Reading the interface of a minibinder against FliW

The target is FliW, a flagellar assembly factor from Eubacteriales. The site in question consists mostly of loops, together with a few nonpolar side chains from strands and a helix.

Target sequence: MEIMTRDFGKVNIDESKIFNFPSGLFAFEECRQFALLSPLGDGVYPMWLQSTENVTPCFIVFDPAIIDGAYKITLNSSEKKLLKINDSSNVRCLSIAVVPEDYKKTTVNMKCPIVINSDENLAAQVILPEKYEIRLPIYVDKGAK

The starting binder has 63 residues in three helices: MDAEEVLKEAAKLMSEDPEFRKAVEKFLKRYIKYKEENGKKIDYVDIIKILALMIFIYYLENR

Backbone model:
Amino acid sequence: MEIMTRDFGKVNIDESKIFNFPSGLFAFEECRQFALLSPLGDGVYPMWLQSTENVTPCFIVFDPAIIDGAYKITLNSSEKKLLKINDSSNVRCLSIAVVPEDYKKTTVNMKCPIVINSDENLAAQVILPEKYEIRLPIYVDKGAK
Amino acid sequence: MDAEEVLKEAAKLMSEDPEFRKAVEKFLKRYIKYKEENGKKIDYVDIIKILALMIFIYYLENR
Repeated sequence: MEIMTRDFGKVNIDESKIFNFPSGLFAFEECRQFALLSPLGDGVYPMWLQSTENVTPCFIVFDPAIIDGAYKITLNSSEKKLLKINDSSNVRCLSIAVVPEDYKKTTVNMKCPIVINSDENLAAQVILPEKYEIRLPIYVDKGAK
Repeated sequence: MDAEEVLKEAAKLMSEDPEFRKAVEKFLKRYIKYKEENGKKIDYVDIIKILALMIFIYYLENR
């Protein structure tokens, strides 16, 4: 599929990288299909979650496990049904980053990740029961002068 | 880091790690190609933002 993207223009995207969002995204419930772009190379973060329908919205996404190695998701039965998730499903998480002009103020939403069933190409943004930050700063000062 | 420090650190990592270099080169090629083909100005703030994220991820993955 060829799509127009916010940051990279026309891109040919493999159908395995196109995901259906039955409920859209928070604040973008009408956007029901996104492509996961890997412009830095296959499997290399950051990635871009790009609407296939318009050049916006487009989100920079991380693997939350890179940020928090103990990151754990718990899905309820409704979420599992929505995404057709069972014990054998290939499940993936993405965290949305907000990257302002001053990049040092970048935050990542660890509380409300995008959960993907890779086998079904289905995805949804969920609110985790675990205590994570919605706006986790990633450039925290570690002994700044 | 300011923009100059981000560029210096990215250059350092590019010289030390071929995979980091390849990722930066792919990003820059694809971003610049888009800007040139559409007559758009290159926004160096956008480049600095992404390089900073790549450096951050690199050091997290190599801790």

All structures and binding outcomes here come from prediction, and none has been measured. Each variant is made from the best design so far and compared with it. Edits always refer to binder residues.

What does A3P do in helix 1, where the alanine has no steady contact with the target? It is expected to make little difference and is not kept. Proline makes no steady contact either, though binder F56 gains one with target I67. The first turn of a helix often accepts proline, which may explain the tolerance.

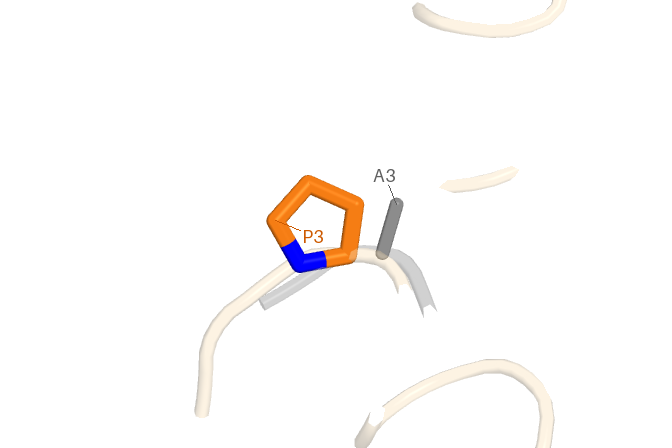
A3P is shown with the old side chain gray and the new one orange; target residues, blue in other close-ups, are too distant to be drawn. Each close-up shows one of several predicted models, with close polar atoms joined by dashes; the discussion ignores those that don't recur across predictions.

How does K49P+A52S fare in helix 3? The lysine lies against target V99, E101 and Y103, while the alanine touches Y103 and hydrogen-bonds through its backbone to Y139. The pair is expected to hurt badly. Proline keeps only Y103, and serine touches both tyrosines and bonds to Y139. Losing the lysine's reach and putting proline inside a helix are plausible causes, though neither edit is isolated.

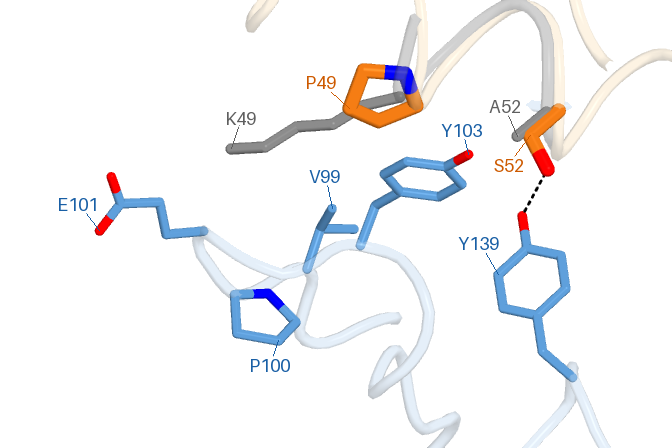
K49P+A52S is shown with target V99, P100, E101, Y103 and Y139.

What about V45I+L53R, also in helix 3? The valine grazes target E101, and the leucine rests on target P46 and F62, with a backbone hydrogen bond to Y139. This is expected to hurt greatly, and the binder can no longer be placed with confidence. A charged arginine probably suits that nonpolar patch poorly, although V45I may contribute.

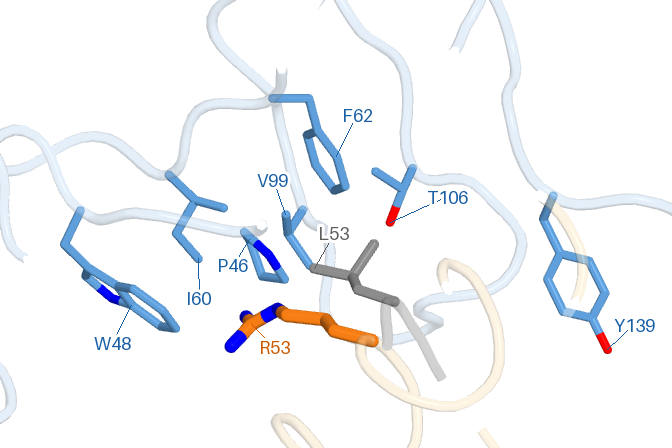
L53R is shown among target P46, W48, I60, F62 and Y139.

Would I50V+L53W suit the site, shortening the isoleucine on target W48 and turning that same leucine aromatic? It is expected to hurt severely, leaving no reliable binding arrangement. Tryptophan is largely nonpolar, so shape may matter here as well as greasiness, but the shorter valine could share the blame.

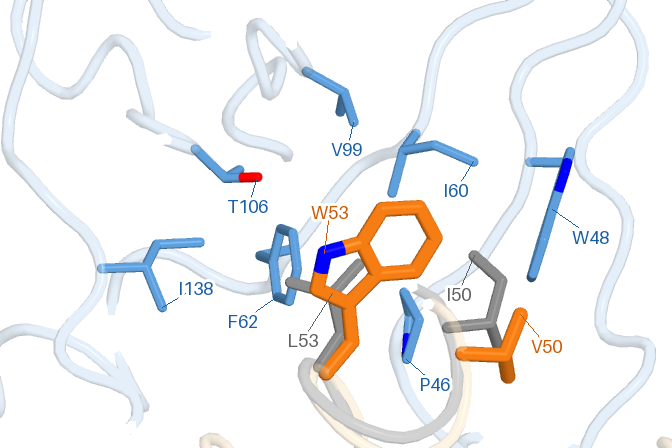
I50V+L53W is shown near target P46, W48, I60 and F62.

What follows from V45N+K49D, replacing the valine at the edge of target E101 and the lysine that lies against it? The variant is expected to hurt a great deal, and its position on FliW is uncertain. One likely reason is that aspartate brings negative charge toward the target's glutamate, though the asparagine's part is unknown.

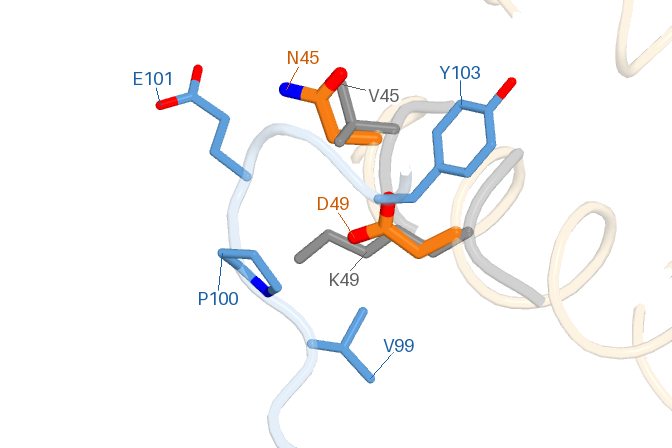
V45N+K49D is shown beside target V99, P100, E101 and Y103.

How does V6L+L60W compare, enlarging the helix 1 valine on target Y103 and the helix 3 leucine on target I66 and I67? No real change is expected, so the starting design stays. Both new side chains keep the same partners. Binder K49 trades target Y103 for P100 and a bond to the V99 backbone, and binder F56 gains target I67. Both edited positions seem to have room for bulk without rewarding it.

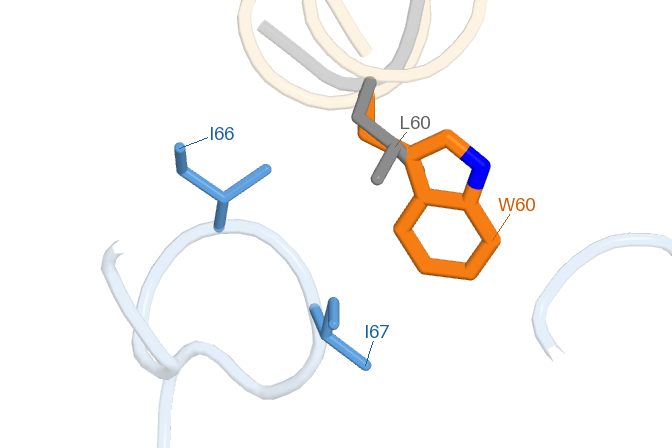
L60W is shown with target I66 and I67.

What does K49E do alone, at the lysine spanning target V99, E101 and Y103? It is expected to hurt badly, with no dependable placement of the binder. This isolates position 49 as important. Repulsion from target E101 is a reasonable inference, and loss of the long, positive side chain fits the proline and aspartate variants too.

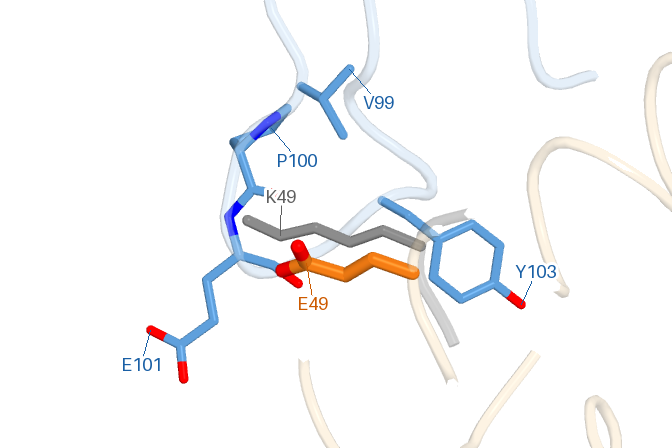
K49E is shown with target V99, P100, E101 and Y103.

In helix 2, binder A23 touches target L40, so what comes of A23L? The edit is expected to hurt greatly. Leucine keeps L40 and adds target V44, while contacts shift elsewhere: binder L53 gains target I60, for example, but binder K49 loses Y103 and binder I57 loses I66. The extra bulk may nudge the binder out of position, although the contacts do not explain so large a penalty.

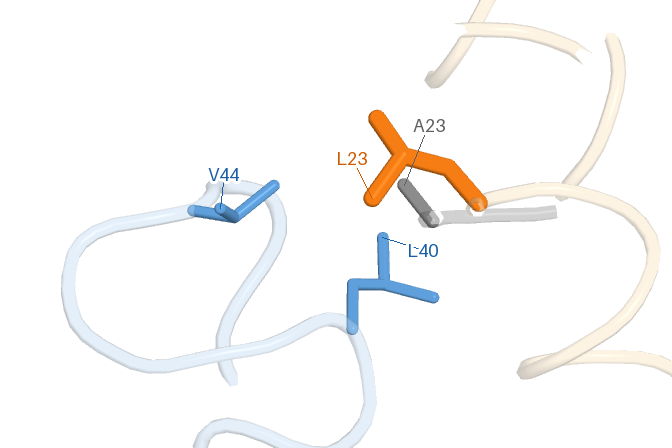
A23L is shown beside target L40 and V44.

What happens with Y34R, where the helix 2 tyrosine lies along target D7, F8 and G9? It is expected to hurt severely, and no trustworthy complex emerges. Although arginine could in principle pair with D7, this loop appears to prefer a broad aromatic face.

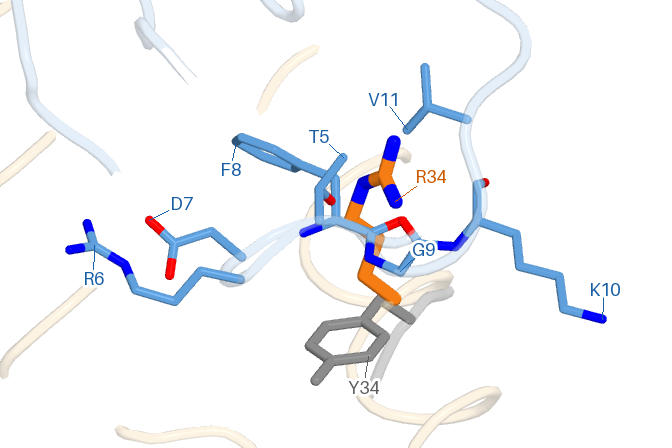
The Y34R variant is laid onto the earlier design's pose, beside target residues T5 through V11.

How does I50V+L53S turn out, trimming the isoleucine on target W48 and putting a small polar residue in place of the leucine on P46 and F62? The pair is expected to hurt heavily, with the binder's placement unresolved. Serine probably leaves the nonpolar patch uncovered, but I50V again cannot be separated from its partner.

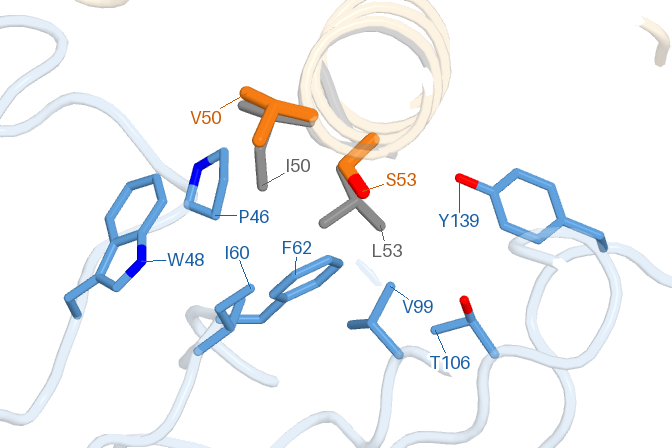
The I50V+L53S variant is laid onto the earlier design's pose, near target P46, W48, I60 and F62.

What of R30M+Y31M in helix 2? The arginine touches target P39 and bonds to its backbone, and the tyrosine only brushes target D7 and F8. The expected effect is neutral, and the edits are left behind. Both methionines reach F8 and binder M30 keeps P39, while binder K26 loses target L40. New nonpolar contact may offset the missing hydrogen bond.

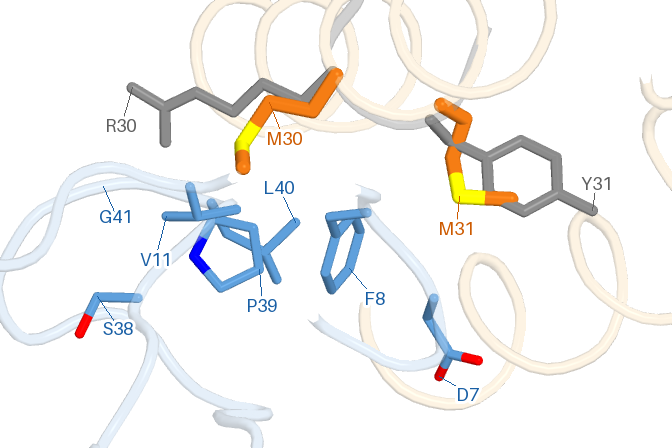
R30M+Y31M is shown with target D7, F8, P39 and L40.

Does F27L+L53V change matters, shrinking both the helix 2 phenylalanine on target F8, L40 and W48 and the leucine on P46 and F62? It is expected to hurt greatly, and no convincing arrangement is found. Both replacements remain nonpolar, so poorer filling of the surface is a likely cause, at either position or both.

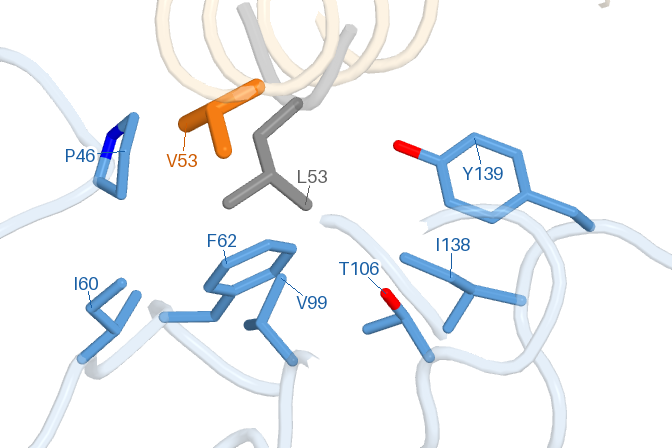
L53V is shown with the variant laid onto the earlier design's pose, near target P46, I60, F62 and Y139.

What if F56E puts a charge in helix 3, where phenylalanine meets target F62, I138 and Y139? It is expected neither to help nor to hurt, and is not adopted. Glutamate keeps only Y139, and binder L60 loses target I67. Perhaps this position is exposed enough to keep a charge in water; the contacts alone do not explain the tolerance.

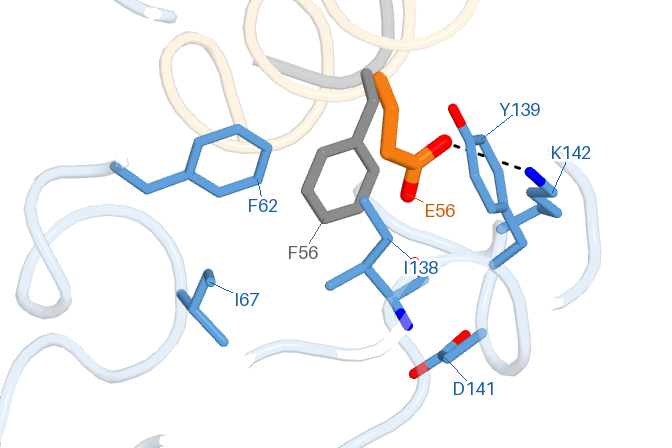
F56E is shown with target F62, I67, I138, Y139, D141 and K142.

How does R30M+A52L fare, changing the arginine at target P39 and the alanine at target Y103 and Y139? It is expected to hurt badly. Methionine touches target F8 and P39, and leucine touches Y103. Binder L53 and F56 lose their links to Y139, while binder M1 gains one and L53 reaches target I60. Since R30M appeared in a neutral pair, suspicion falls on how leucine fits at 52, though that edit is not tested alone.

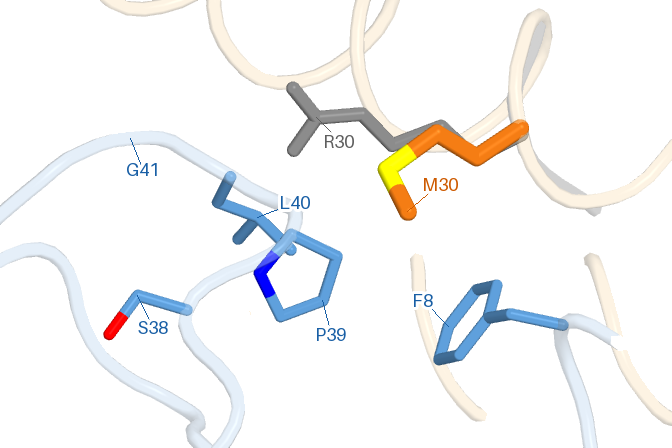
R30M is shown with target F8, S38, P39, L40 and G41.

Binder M1 bonds through its backbone to target Y103, and binder I48 in helix 3 leans on the same tyrosine, so what does M1H+I48N do? It is expected to hurt. Histidine has no steady contact and asparagine only skims Y103. Binder K49 also loses Y103, and binder I57 loses target I66. A looser enclosure of the tyrosine may be responsible, through either edit.

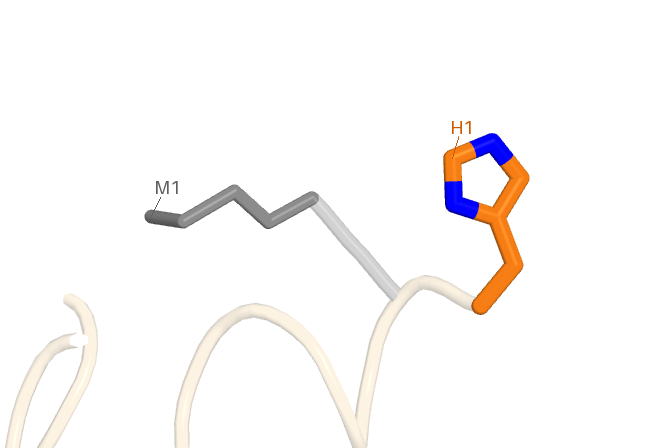
M1H is shown with the old binder laid onto the new pose and no target residue near enough to draw.

What results from Y34W+E61S, changing the tyrosine on target D7, F8 and G9 and the helix 3 glutamate on target I66? The pair is expected to hurt. Tryptophan keeps the loop contacts, adds target M4 and bonds to the backbone of target R6, while serine hardly reaches I66. That loss may outweigh the gains, or the larger ring may carry its own cost.

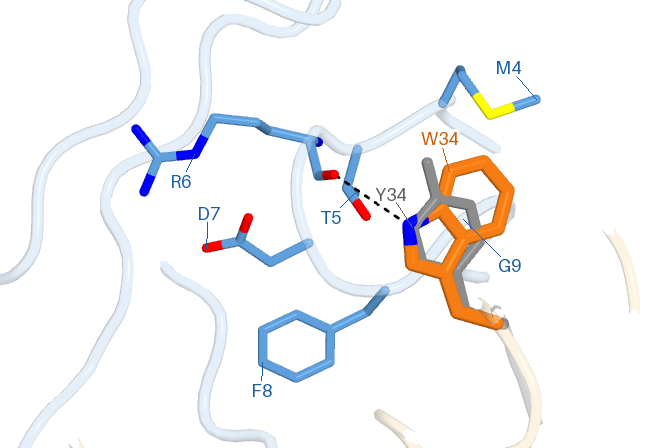
Y34W is shown along target residues M4 through G9.

What about K26N+D46H? The helix 2 lysine touches target L40, and the helix 3 aspartate has no steady target contact. This variant is expected to help greatly and becomes the best design so far. Asparagine keeps L40 and hydrogen-bonds to its backbone, while histidine touches and bonds to target D7. Binder Y31 settles against target D7 and F8, and binder K49 bonds to the backbone of target P100. The new bonds and the removal of an acid near D7 are plausible reasons, but the credit belongs to the pair.

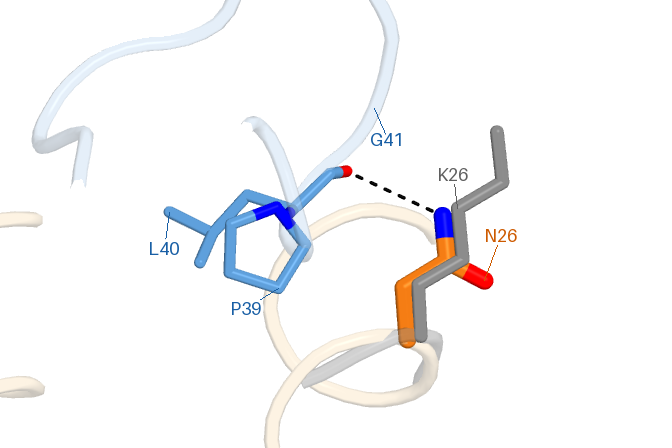
K26N is shown with target P39, L40 and G41.

With K26N+D46H in place, what does A52F do, where alanine touches target Y103 and Y139 and bonds to the latter through its backbone? It is expected to help and is kept. The ring contacts target Y103, K104, I138 and V140. Binder M1 gains target V140, binder A3 bonds to Y103, and binder E9 reaches target K142. In exchange, binder L53 loses P46 and its bond to Y139, and binder F56 loses Y139. The A52L variant also gave up Y139 contacts, so a flat ring may repay that cost by reaching surface that leucine does not, although the two variants differ elsewhere too.

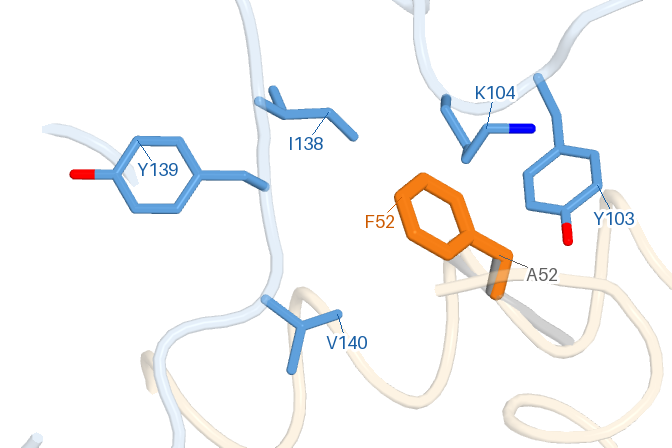
A52F is shown with target Y103, K104, I138, Y139 and V140.

The best design overall carries K26N+D46H+A52F and is predicted to be far better than the start: MDAEEVLKEAAKLMSEDPEFRKAVENFLKRYIKYKEENGKKIDYVHIIKILFLMIFIYYLENR

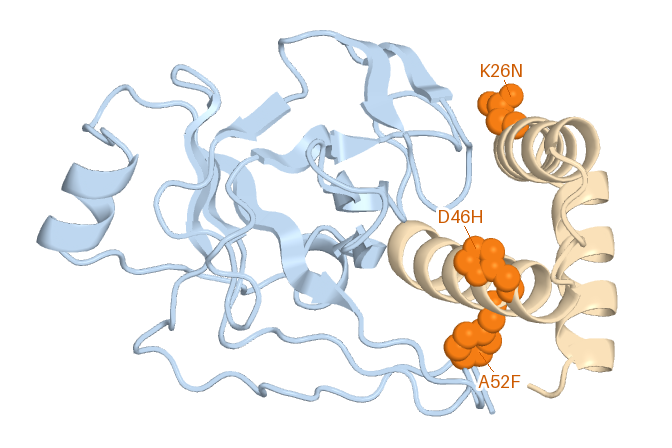
The whole final complex is shown with the target pale blue, the binder pale orange and the side chains that differ from the start as orange spheres.

The predictions favor a binder whose second and third helices cover FliW's nonpolar surface with closely fitting side chains. Binder F27 meets target F8, L40 and W48, binder I50 meets W48, and binder L53 meets F62. Every variant replacing L53 fares far worse, though always with a second edit. Target Y103 is best kept surrounded by the binder's N-terminus, I48, K49 and a phenylalanine at 52.

Around that core, the predictions favor lysine at binder position 49, which forms a salt bridge with target E101 in the final model, tyrosine at 34 along target D7 to G9, and a small residue at 23. They also favor binder N26 and H46 together, as hydrogen-bond partners for the target's L40 backbone and D7.

They disfavor an acid at binder position 49, and probably proline there, along with arginine at 34 and leucine at 23. Binder positions 3, 6, 30, 31, 56 and 60 each accept a change without evident gain. Added contacts alone are a poor guide, since several variants gain them with no predicted benefit.